The target is a bacterial cyclic pyranopterin monophosphate synthase.

Target sequence: MPNKLSHLDEHGRARMVDVSHKPDTERIAVARGEVRMKKETLELIRAGQIKKGDVLTVAQIAGITASKRTSDLIPLCHPLPLSKIDVELALEDSLPGVVITATAKATGKTGVEMEALTAVSVAALTIYDMAKAAEKTMQIQNIRLVEKHGGQSGDVVNE

Starting binder sequence: GEEERRQRLKRIRSLRKMLRIAEKAWDGDQGLAKPRLDAEDQKLVQDAIANYRAQLAAELAAL

Predicted starting complex, target first:
């Protein structure tokens, strides 16, 4: 076993896994998550927005920004320039709540699943923060990787 | 009336919060040695800031 799931050098310092021998490939990851809330809270978001989508837009911005800082937040992630990050938020009456979908793309040697998951997570936290005066019992839930394409381990689809 | 003013104050608070989030995203990125937002994302953030500022100014003028 590599020591502590990270390779350590002969002086006991952690080092990132060396991936320099892998070819660059197109990497795509889609993550999804939810902020579940009372129907009344969802209606306040829908009805109380200053302009349609204003709260969702700021959560989208927060998710995009966080995905580009994933290596600052998740210590074992390599810094990775994304070629694309989309963060989409939708009000979902049947949940009830907000459904968040992030799609990350990059060309590189490592996957982008952590960038997609980080985008969803921070967008969800932003929705929670914006609505917490109305409801402190919202649940950030079901954050998961739903699609992964590219790389040596192949594709994953998990709806 | 009092209800209209109360609703306006709620909108002002929400606009200030959203503006703060967008401004922090802009300032944090532009404060890096190499900004990480691409042109499309920069436009999204700048447009949001301009929109929230315009709405906030209109709401404050109407108090």
């Amino acid at each position: 076993m590599p020591n502590k799931l990270s390779h350590l050098d002969e002086h006991g310092r952690a080092r990132m896994v060396d991936v320099s021998h892998k070819p660059d490939t197109e990497r795509i990851a889609v993550a999804r998550g939810e902020v579940r809330m009372k129907k009344e809270t969802l209606e306040l978001i829908r009805a109380g927005q200053i302009k349609k989508g204003d709260v969702l837009t700021v959560a989208q911005i927060a998710g995009i920004t966080a995905s580009k800082r994933t290596s600052d937040l998740i210590p074992l992630c390599h810094p990775l320039p994304l070629s694309k990050i989309d963060v989409e938020l939708a009000l979902e009456d049947s949940l009830p709540g907000v459904v968040i979908t992030a799609t990350a793309k990059a060309t590189g040697k490592t996957g982008v699943e952590m960038e997609a998951l980080t985008a969803v997570s921070v967008a969800a936290l932003t929705i929670y923060d914006m609505a917490k005066a109305a409801e402190k019992t919202m649940q950030i839930q079901n954050i998961r990787l739903v699609e992964k394409h590219g790389g040596q381990s192949g594709d994953v689809v998990n709806e | 009336g009092e209800e209209e003013r109360r609703q306006r104050l709620k909108r002002i608070r929400s606009l200030r919060k959203m503006l703060r989030i967008a401004e922090k995203a802009w300032d944090g990125d532009q404060g890096l040695a190499k900004p990480r937002l691409d042109a499309e994302d920069q436009k999204l953030v700048q447009d949001a800031i301009a929109n929230y500022r315009a709405q906030l100014a209109a709401e404050l003028a109407a108090l």

All structures and outcomes here come from computational prediction, and none is measured in an assay.

## Trial 1: Y52L

Tyr52, in the binder's second helix, lies against the target's Asp54 and hydrogen bonds to its backbone. With Y52L, the design is predicted to bind more tightly than the starting one, and it becomes the running best.

Leucine still touches Asp54 but cannot form the hydrogen bond, and the binder's Ile21 gains contact with the target's Met130. A smaller nonpolar side chain may let the helices settle more comfortably.

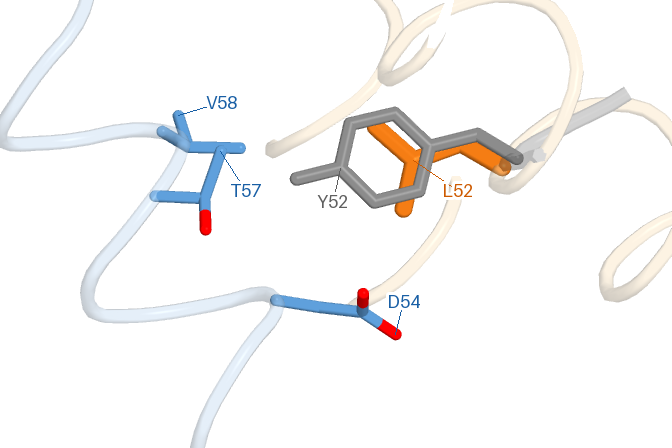
Y52L beside the target's Asp54, Thr57 and Val58, with the old side chain gray, the new one orange and target residues blue. Throughout, dashed lines are the polar contacts of just the one model drawn; the text counts only contacts that most of the models share.

## Trial 2: G28S and L32D

Gly28, in the binder's first helix, makes a backbone hydrogen bond to the target's Arg69, which Leu32 in the binder's loop only grazes. Against the running best, G28S with L32D likely loses on predicted binding, and the pair is dropped.

Asp32 forms a salt bridge with Arg69, but Ser28 loses the hydrogen bond. An exposed charge pair may be worth little, though either mutation could be responsible.

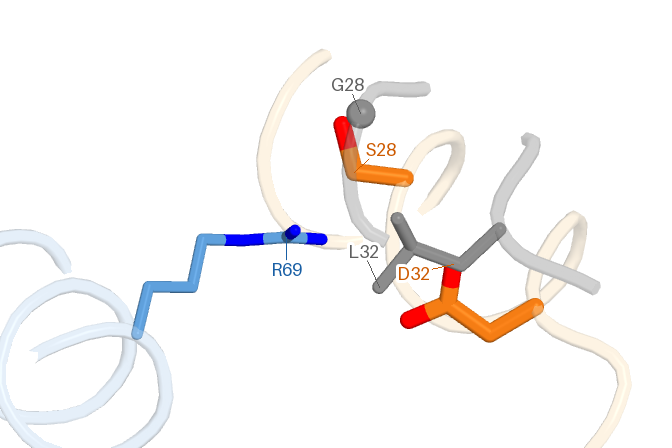
L32D and G28S with the target's Arg69.

## Trial 3: G28D and N51S

The binder's Gly28 bonds to the target's Arg69, while Asn51 in the second helix hydrogen bonds to the target's Asp54. With G28D and N51S in place, the binder outperforms the running best in the prediction, and both are kept.

Asp28 has no lasting target contact, and Ser51 only brushes the target's loop from Ile50 to Gly53. Nearby, the binder's Asp47 gains a salt bridge with the target's Lys52, and the binder's Leu52 shifts from Asp54 to Gly53. A better fit along this loop may explain the gain, but neither mutation is tested alone.

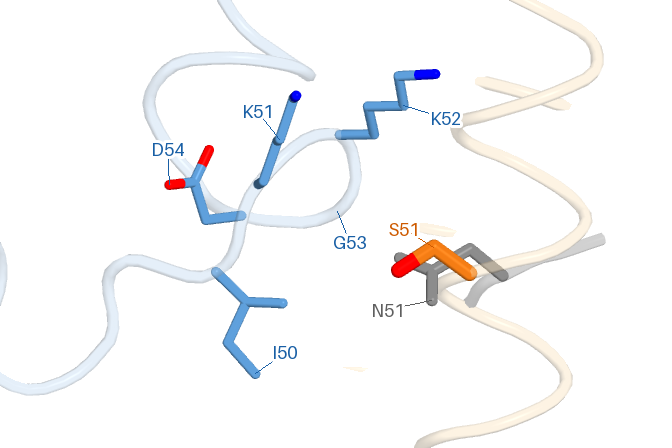
N51S beside the target's Ile50, Lys51, Lys52, Gly53 and Asp54.

## Trial 4: D41Y and K43D

In the binder's second helix, Asp41 touches the target's Ile64 and forms a salt bridge with Lys68, while Lys43 sits near the target's like-charged Lys52. The design carrying D41Y and K43D is predicted to be a far looser binder than the running best and is discarded.

Tyr41 keeps Ile64 and hydrogen bonds to the backbone of the target's Ile85, but the salt bridge is gone, as is the bond from the binder's Arg36 to the Lys68 backbone. Asp43 makes no steady contact. Losing the acid beside Lys68 plausibly outweighs any relief from repulsion.

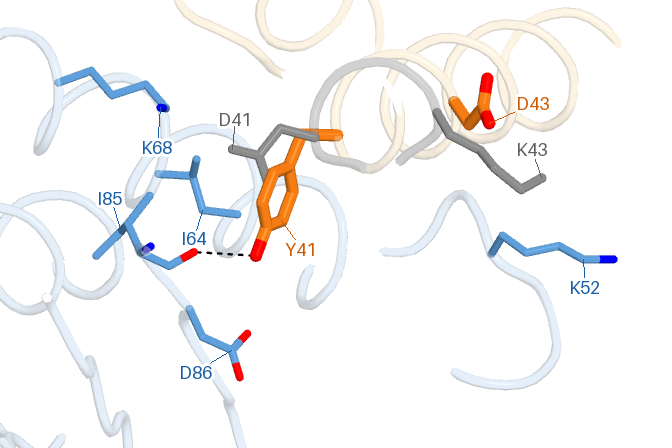
D41Y and K43D with the target's Lys52, Ile64, Lys68, Ile85 and Asp86.

## Trial 5: D27N and D41E

Asp27, in the binder's first helix, has no stable target contact, and Asp41 meets the target's Ile64 and Lys68. D27N with D41E likely beats the running best on predicted binding, and both are carried forward.

Asn27 also stays clear of the target, while Glu41 keeps the Ile64 contact and the salt bridge. Glutamate may reach Lys68 more easily and generally suits a helix better than aspartate, but this trial cannot separate the two mutations.

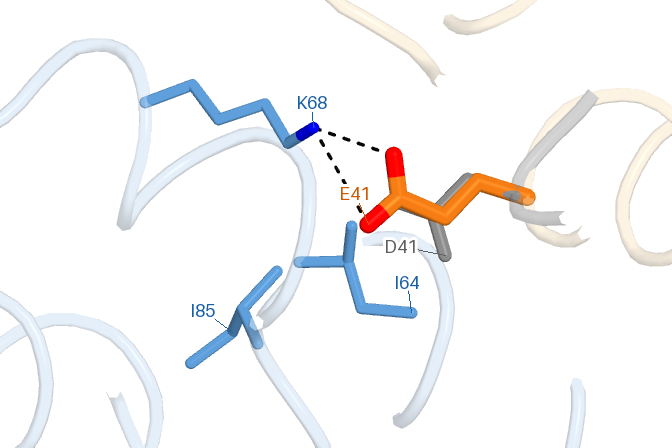
D41E with the target's Ile64, Lys68 and Ile85.

## Trial 6: A25S and Q55W

Ala25, in the binder's first helix, lightly touches the target's Ile61 and Thr65. Gln55, in the second, rests against the target's Ile50 and hydrogen bonds to the Gly53 backbone. With A25S and Q55W, the binder falls far short of the running best in the prediction, so neither stays.

Ser25 sits much as alanine does. Trp55 lies against the target's Lys51 and gives up both of glutamine's contacts. The large ring may fit this loop poorly, and a hydroxyl near Ile61 could add to the cost.

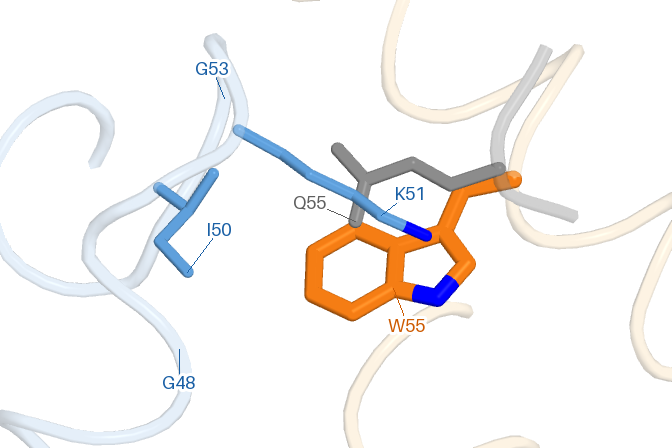
Q55W with the target's Gly48, Ile50, Lys51 and Gly53.

## Trial 7: M18F and L52A

Met18, in the binder's first helix, nestles among the target's Asp54, Val55, Val58 and Met130, and the binder's Leu52 touches Gly53. M18F with L52A gives a far looser predicted binder than the running best and is rejected.

The binder cannot be placed on the target reliably, so its new contacts are unknown. A rigid ring may not fit where flexible methionine does, or alanine may leave a gap.

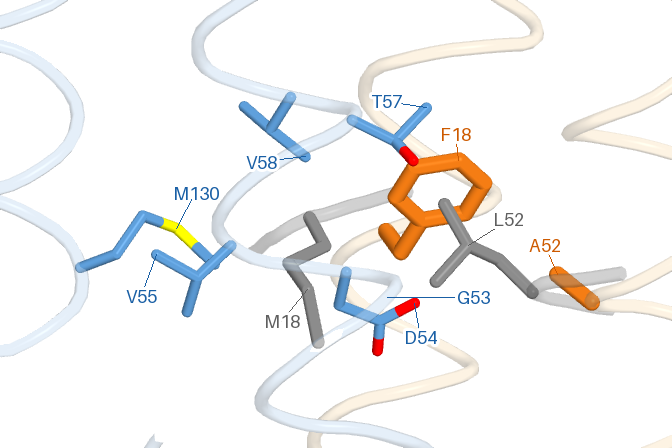
M18F and L52A with the target's Gly53, Asp54, Val55, Thr57, Val58 and Met130.

## Trial 8: A22K

Ala22, in the binder's first helix, just reaches the target's Ile61. Against the running best, A22K likely loses heavily on predicted binding and is not kept.

Again no dependable binding arrangement emerges. Alanine probably suits a tight, nonpolar space, where lysine would bring both bulk and a buried charge.

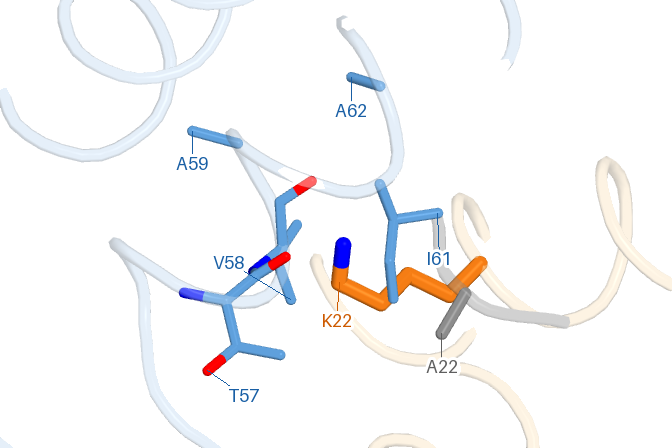
A22K overlaid on the earlier design's pose, with the target's Thr57, Val58, Ala59, Ile61 and Ala62.

## Trial 9: V45L

Val45, in the binder's second helix, sits against the target's Ile61. With V45L in place, the binder is predicted to underperform the running best, and valine stays.

Leu45 still meets Ile61, but the binder's Arg36 loses its bond to the target's Lys68 backbone, and Asp47 loosens its contact with the target's Lys52. The larger side chain may nudge the helix out of position. A new salt bridge from the binder's Lys17 to the target's Asp129 does not compensate.

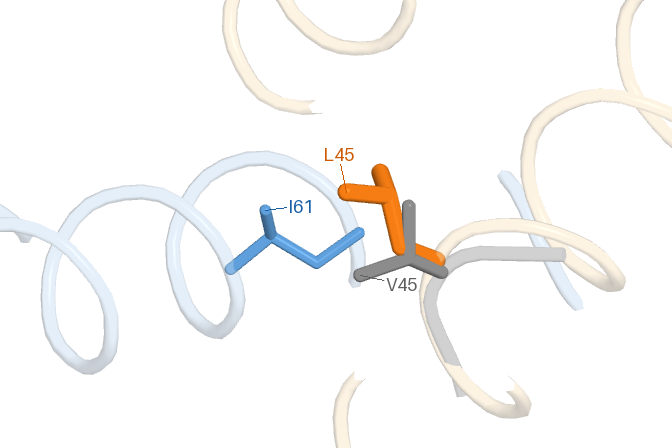
V45L with the target's Ile61.

## Trial 10: E41D and L52F

The binder's Glu41 contacts the target's Ile64 and Lys68, and its Leu52 touches the target's Gly53. E41D with L52F is expected to bind far more loosely than the running best and is set aside.

Asp41 keeps both partners here. Phe52 moves to the target's Val58, and the binder's Asp47 loses its salt bridge with the target's Lys52. As with the original tyrosine, a ring may sit less well than leucine, though the shorter acid may share the blame.

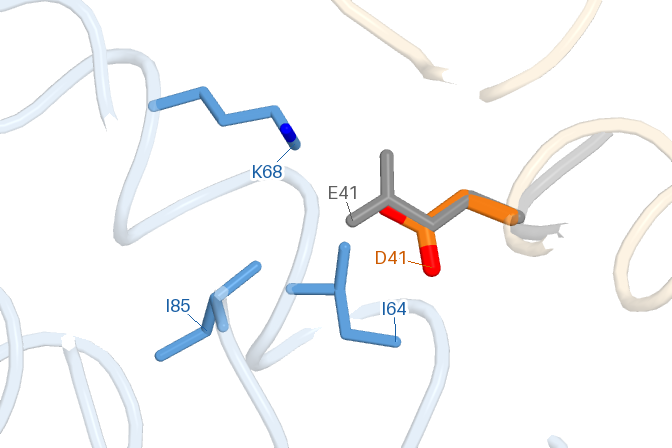
E41D with the target's Ile64, Lys68 and Ile85.

## Trial 11: V45I and D47L

In the binder's second helix, Val45 touches the target's Ile61, and Asp47 lies against the target's Lys52 in a salt bridge. V45I with D47L likely trails the running best on predicted binding, and both are dropped.

Ile45 retains Ile61, while Leu47 has no persistent target contact. The lost charge pair is a likely cost, and extra bulk at position 45 may be another.

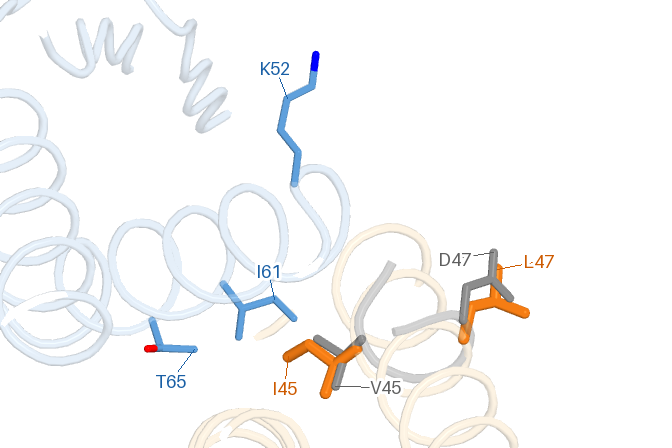
V45I and D47L with the target's Lys52, Ile61 and Thr65.

## Trial 12: E41D

The binder's Glu41 touches the target's Ile64 and pairs with Lys68. With E41D alone, the binder underperforms the running best in the prediction, so glutamate remains.

Asp41 keeps Ile64 but loses the salt bridge. This isolates a benefit of glutamate and supports a role for D41E in trial 5. Aspartate does reach Lys68 in other designs, so the longer side chain probably makes the pairing easier without being essential to it.

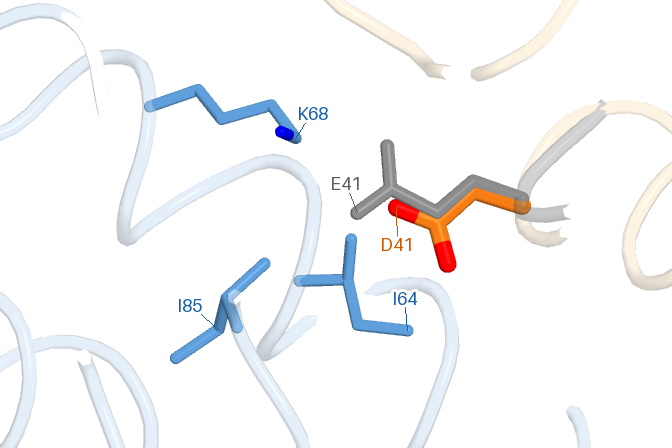
E41D with the target's Ile64, Lys68 and Ile85.

## Trial 13: L37M and E41D

Leu37, in the binder's loop, leans on the target's Lys68, and Glu41 contacts both Lys68 and Ile64. L37M with E41D makes a far looser predicted binder than the running best and is discarded.

Met37 only skims the target's Thr65 and Lys68, while Asp41 holds the salt bridge but leaves Ile64. The drop exceeds that for E41D alone, suggesting that leucine's branched shape supports the fit around Lys68.

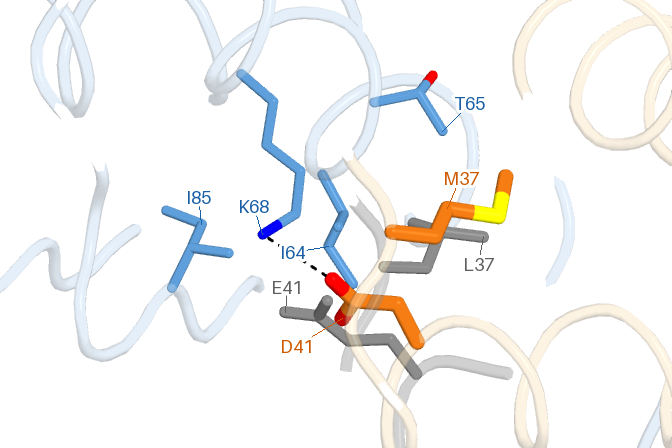
E41D and L37M with the target's Ile64, Thr65, Lys68 and Ile85.

## Trial 14: S51P and Q55K

The binder's Ser51 brushes the target's loop from Ile50 to Gly53, and Gln55 contacts Ile50 and bonds to the Gly53 backbone. Against the running best, S51P with Q55K likely loses on predicted binding, and neither is kept.

Pro51 meets the target's Lys52, but Lys55 loses the hydrogen bond and only grazes Ile50. Proline may distort the helix, and a positive charge seems ill suited to a loop bearing two lysines.

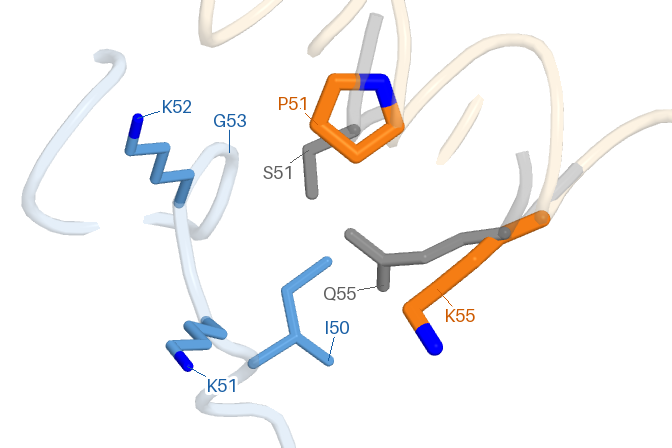
Q55K and S51P with the target's Ile50, Lys51, Lys52 and Gly53.

## Trial 15: E40M and D47N

Glu40, in the binder's second helix, has only a glancing contact with the target's Lys84, while Asp47 pairs with the target's Lys52. With E40M and D47N, the binder is predicted to fall short of the running best, which stands.

Neither new residue holds on to the target, and the binder's Gln55 loses Ile50 and Gly53. Asparagine resembles aspartate in size, so the missing charge is a plausible cause, although E40M also removes an acid near a lysine.

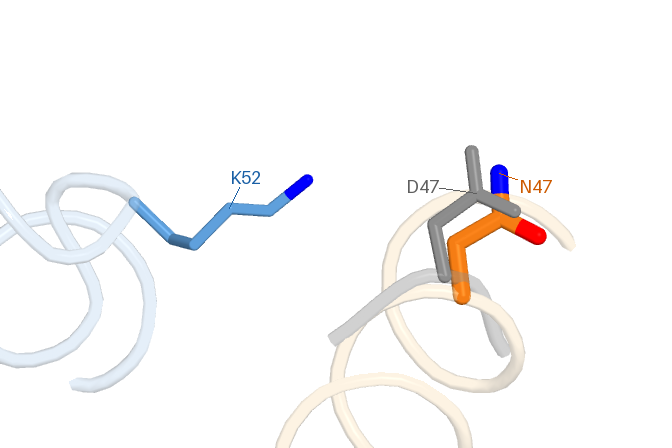
D47N with the target's Lys52.

## Trial 16: I21F and L37M

Ile21, in the binder's first helix, touches the target's Val58, and Leu37 rests on the target's Lys68. I21F with L37M is predicted to bind far more loosely than the running best and is rejected.

Phe21 spreads across the target's Val58, Ile61 and Ala62, while Met37 again makes only faint contact. The binder's Arg36 and Gln55 lose their hydrogen bonds to the target's backbone. The ring may wedge the partners apart, but L37M could also account for the loss.

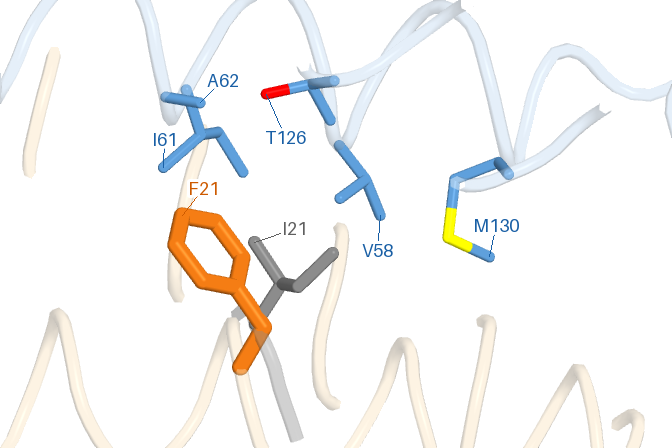
I21F with the target's Val58, Ile61, Ala62, Thr126 and Met130.

## Trial 17: L37W

The binder's Leu37 lies against the target's Lys68. L37W likely loses to the running best on predicted binding and is not adopted.

Trp37 still touches Lys68, and the binder's Lys17 gains a salt bridge with the target's Asp129 while nearing the like-charged Lys132. These contacts do not clearly explain the decline.

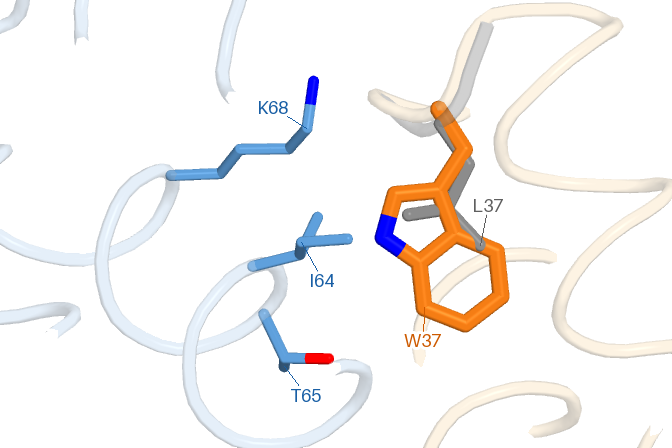
L37W with the target's Ile64, Thr65 and Lys68.

## The overall best design

The design from trial 5 is the overall best, carrying D27N, G28D, D41E, N51S and Y52L. It is predicted to bind far better than the starting design, with a confidently modelled interface.

Final binder sequence: GEEERRQRLKRIRSLRKMLRIAEKAWNDDQGLAKPRLDAEEQKLVQDAIASLRAQLAAELAAL

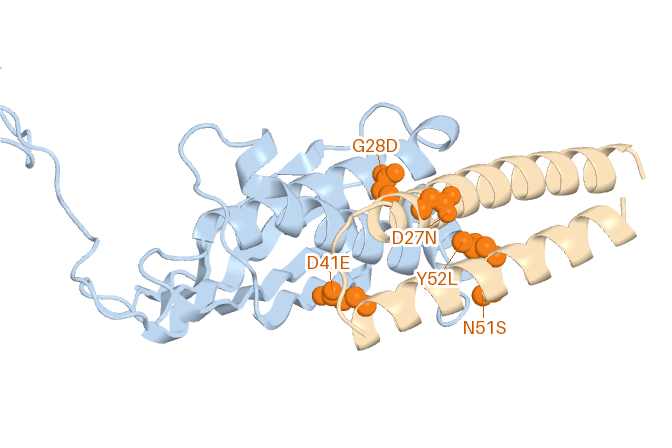
The final complex, with the target pale blue, the binder pale orange and side chains that differ from the start as orange spheres.

## What this target wants

The predictions favor modestly sized nonpolar side chains over the target's hydrophobic patch. The binder's Met18 covers Val55, Val58 and Met130, Ile21 meets Val58, and Leu44 and Val45 cover Ile61, with a small Ala22 alongside.

On one side, the target's Lys68 favors the binder's Glu41 for a salt bridge, Leu37 for nonpolar contact and Arg36 for backbone hydrogen bonding. On the other, the target's loop from Ile50 to Gly53 favors an acid at binder position 47 opposite Lys52, leucine at 52, and glutamine at 55 to bond with the Gly53 backbone. The preferences at 47 and 55 rest on paired mutations and are less certain.

The predictions disfavor lysine at binder position 22, more bulk at 45, and removal of the acids at 41 and 47. Every trial that introduces an aromatic ring also fares worse, though most include a second mutation. Extra contacts, even salt bridges, do not by themselves improve predicted binding.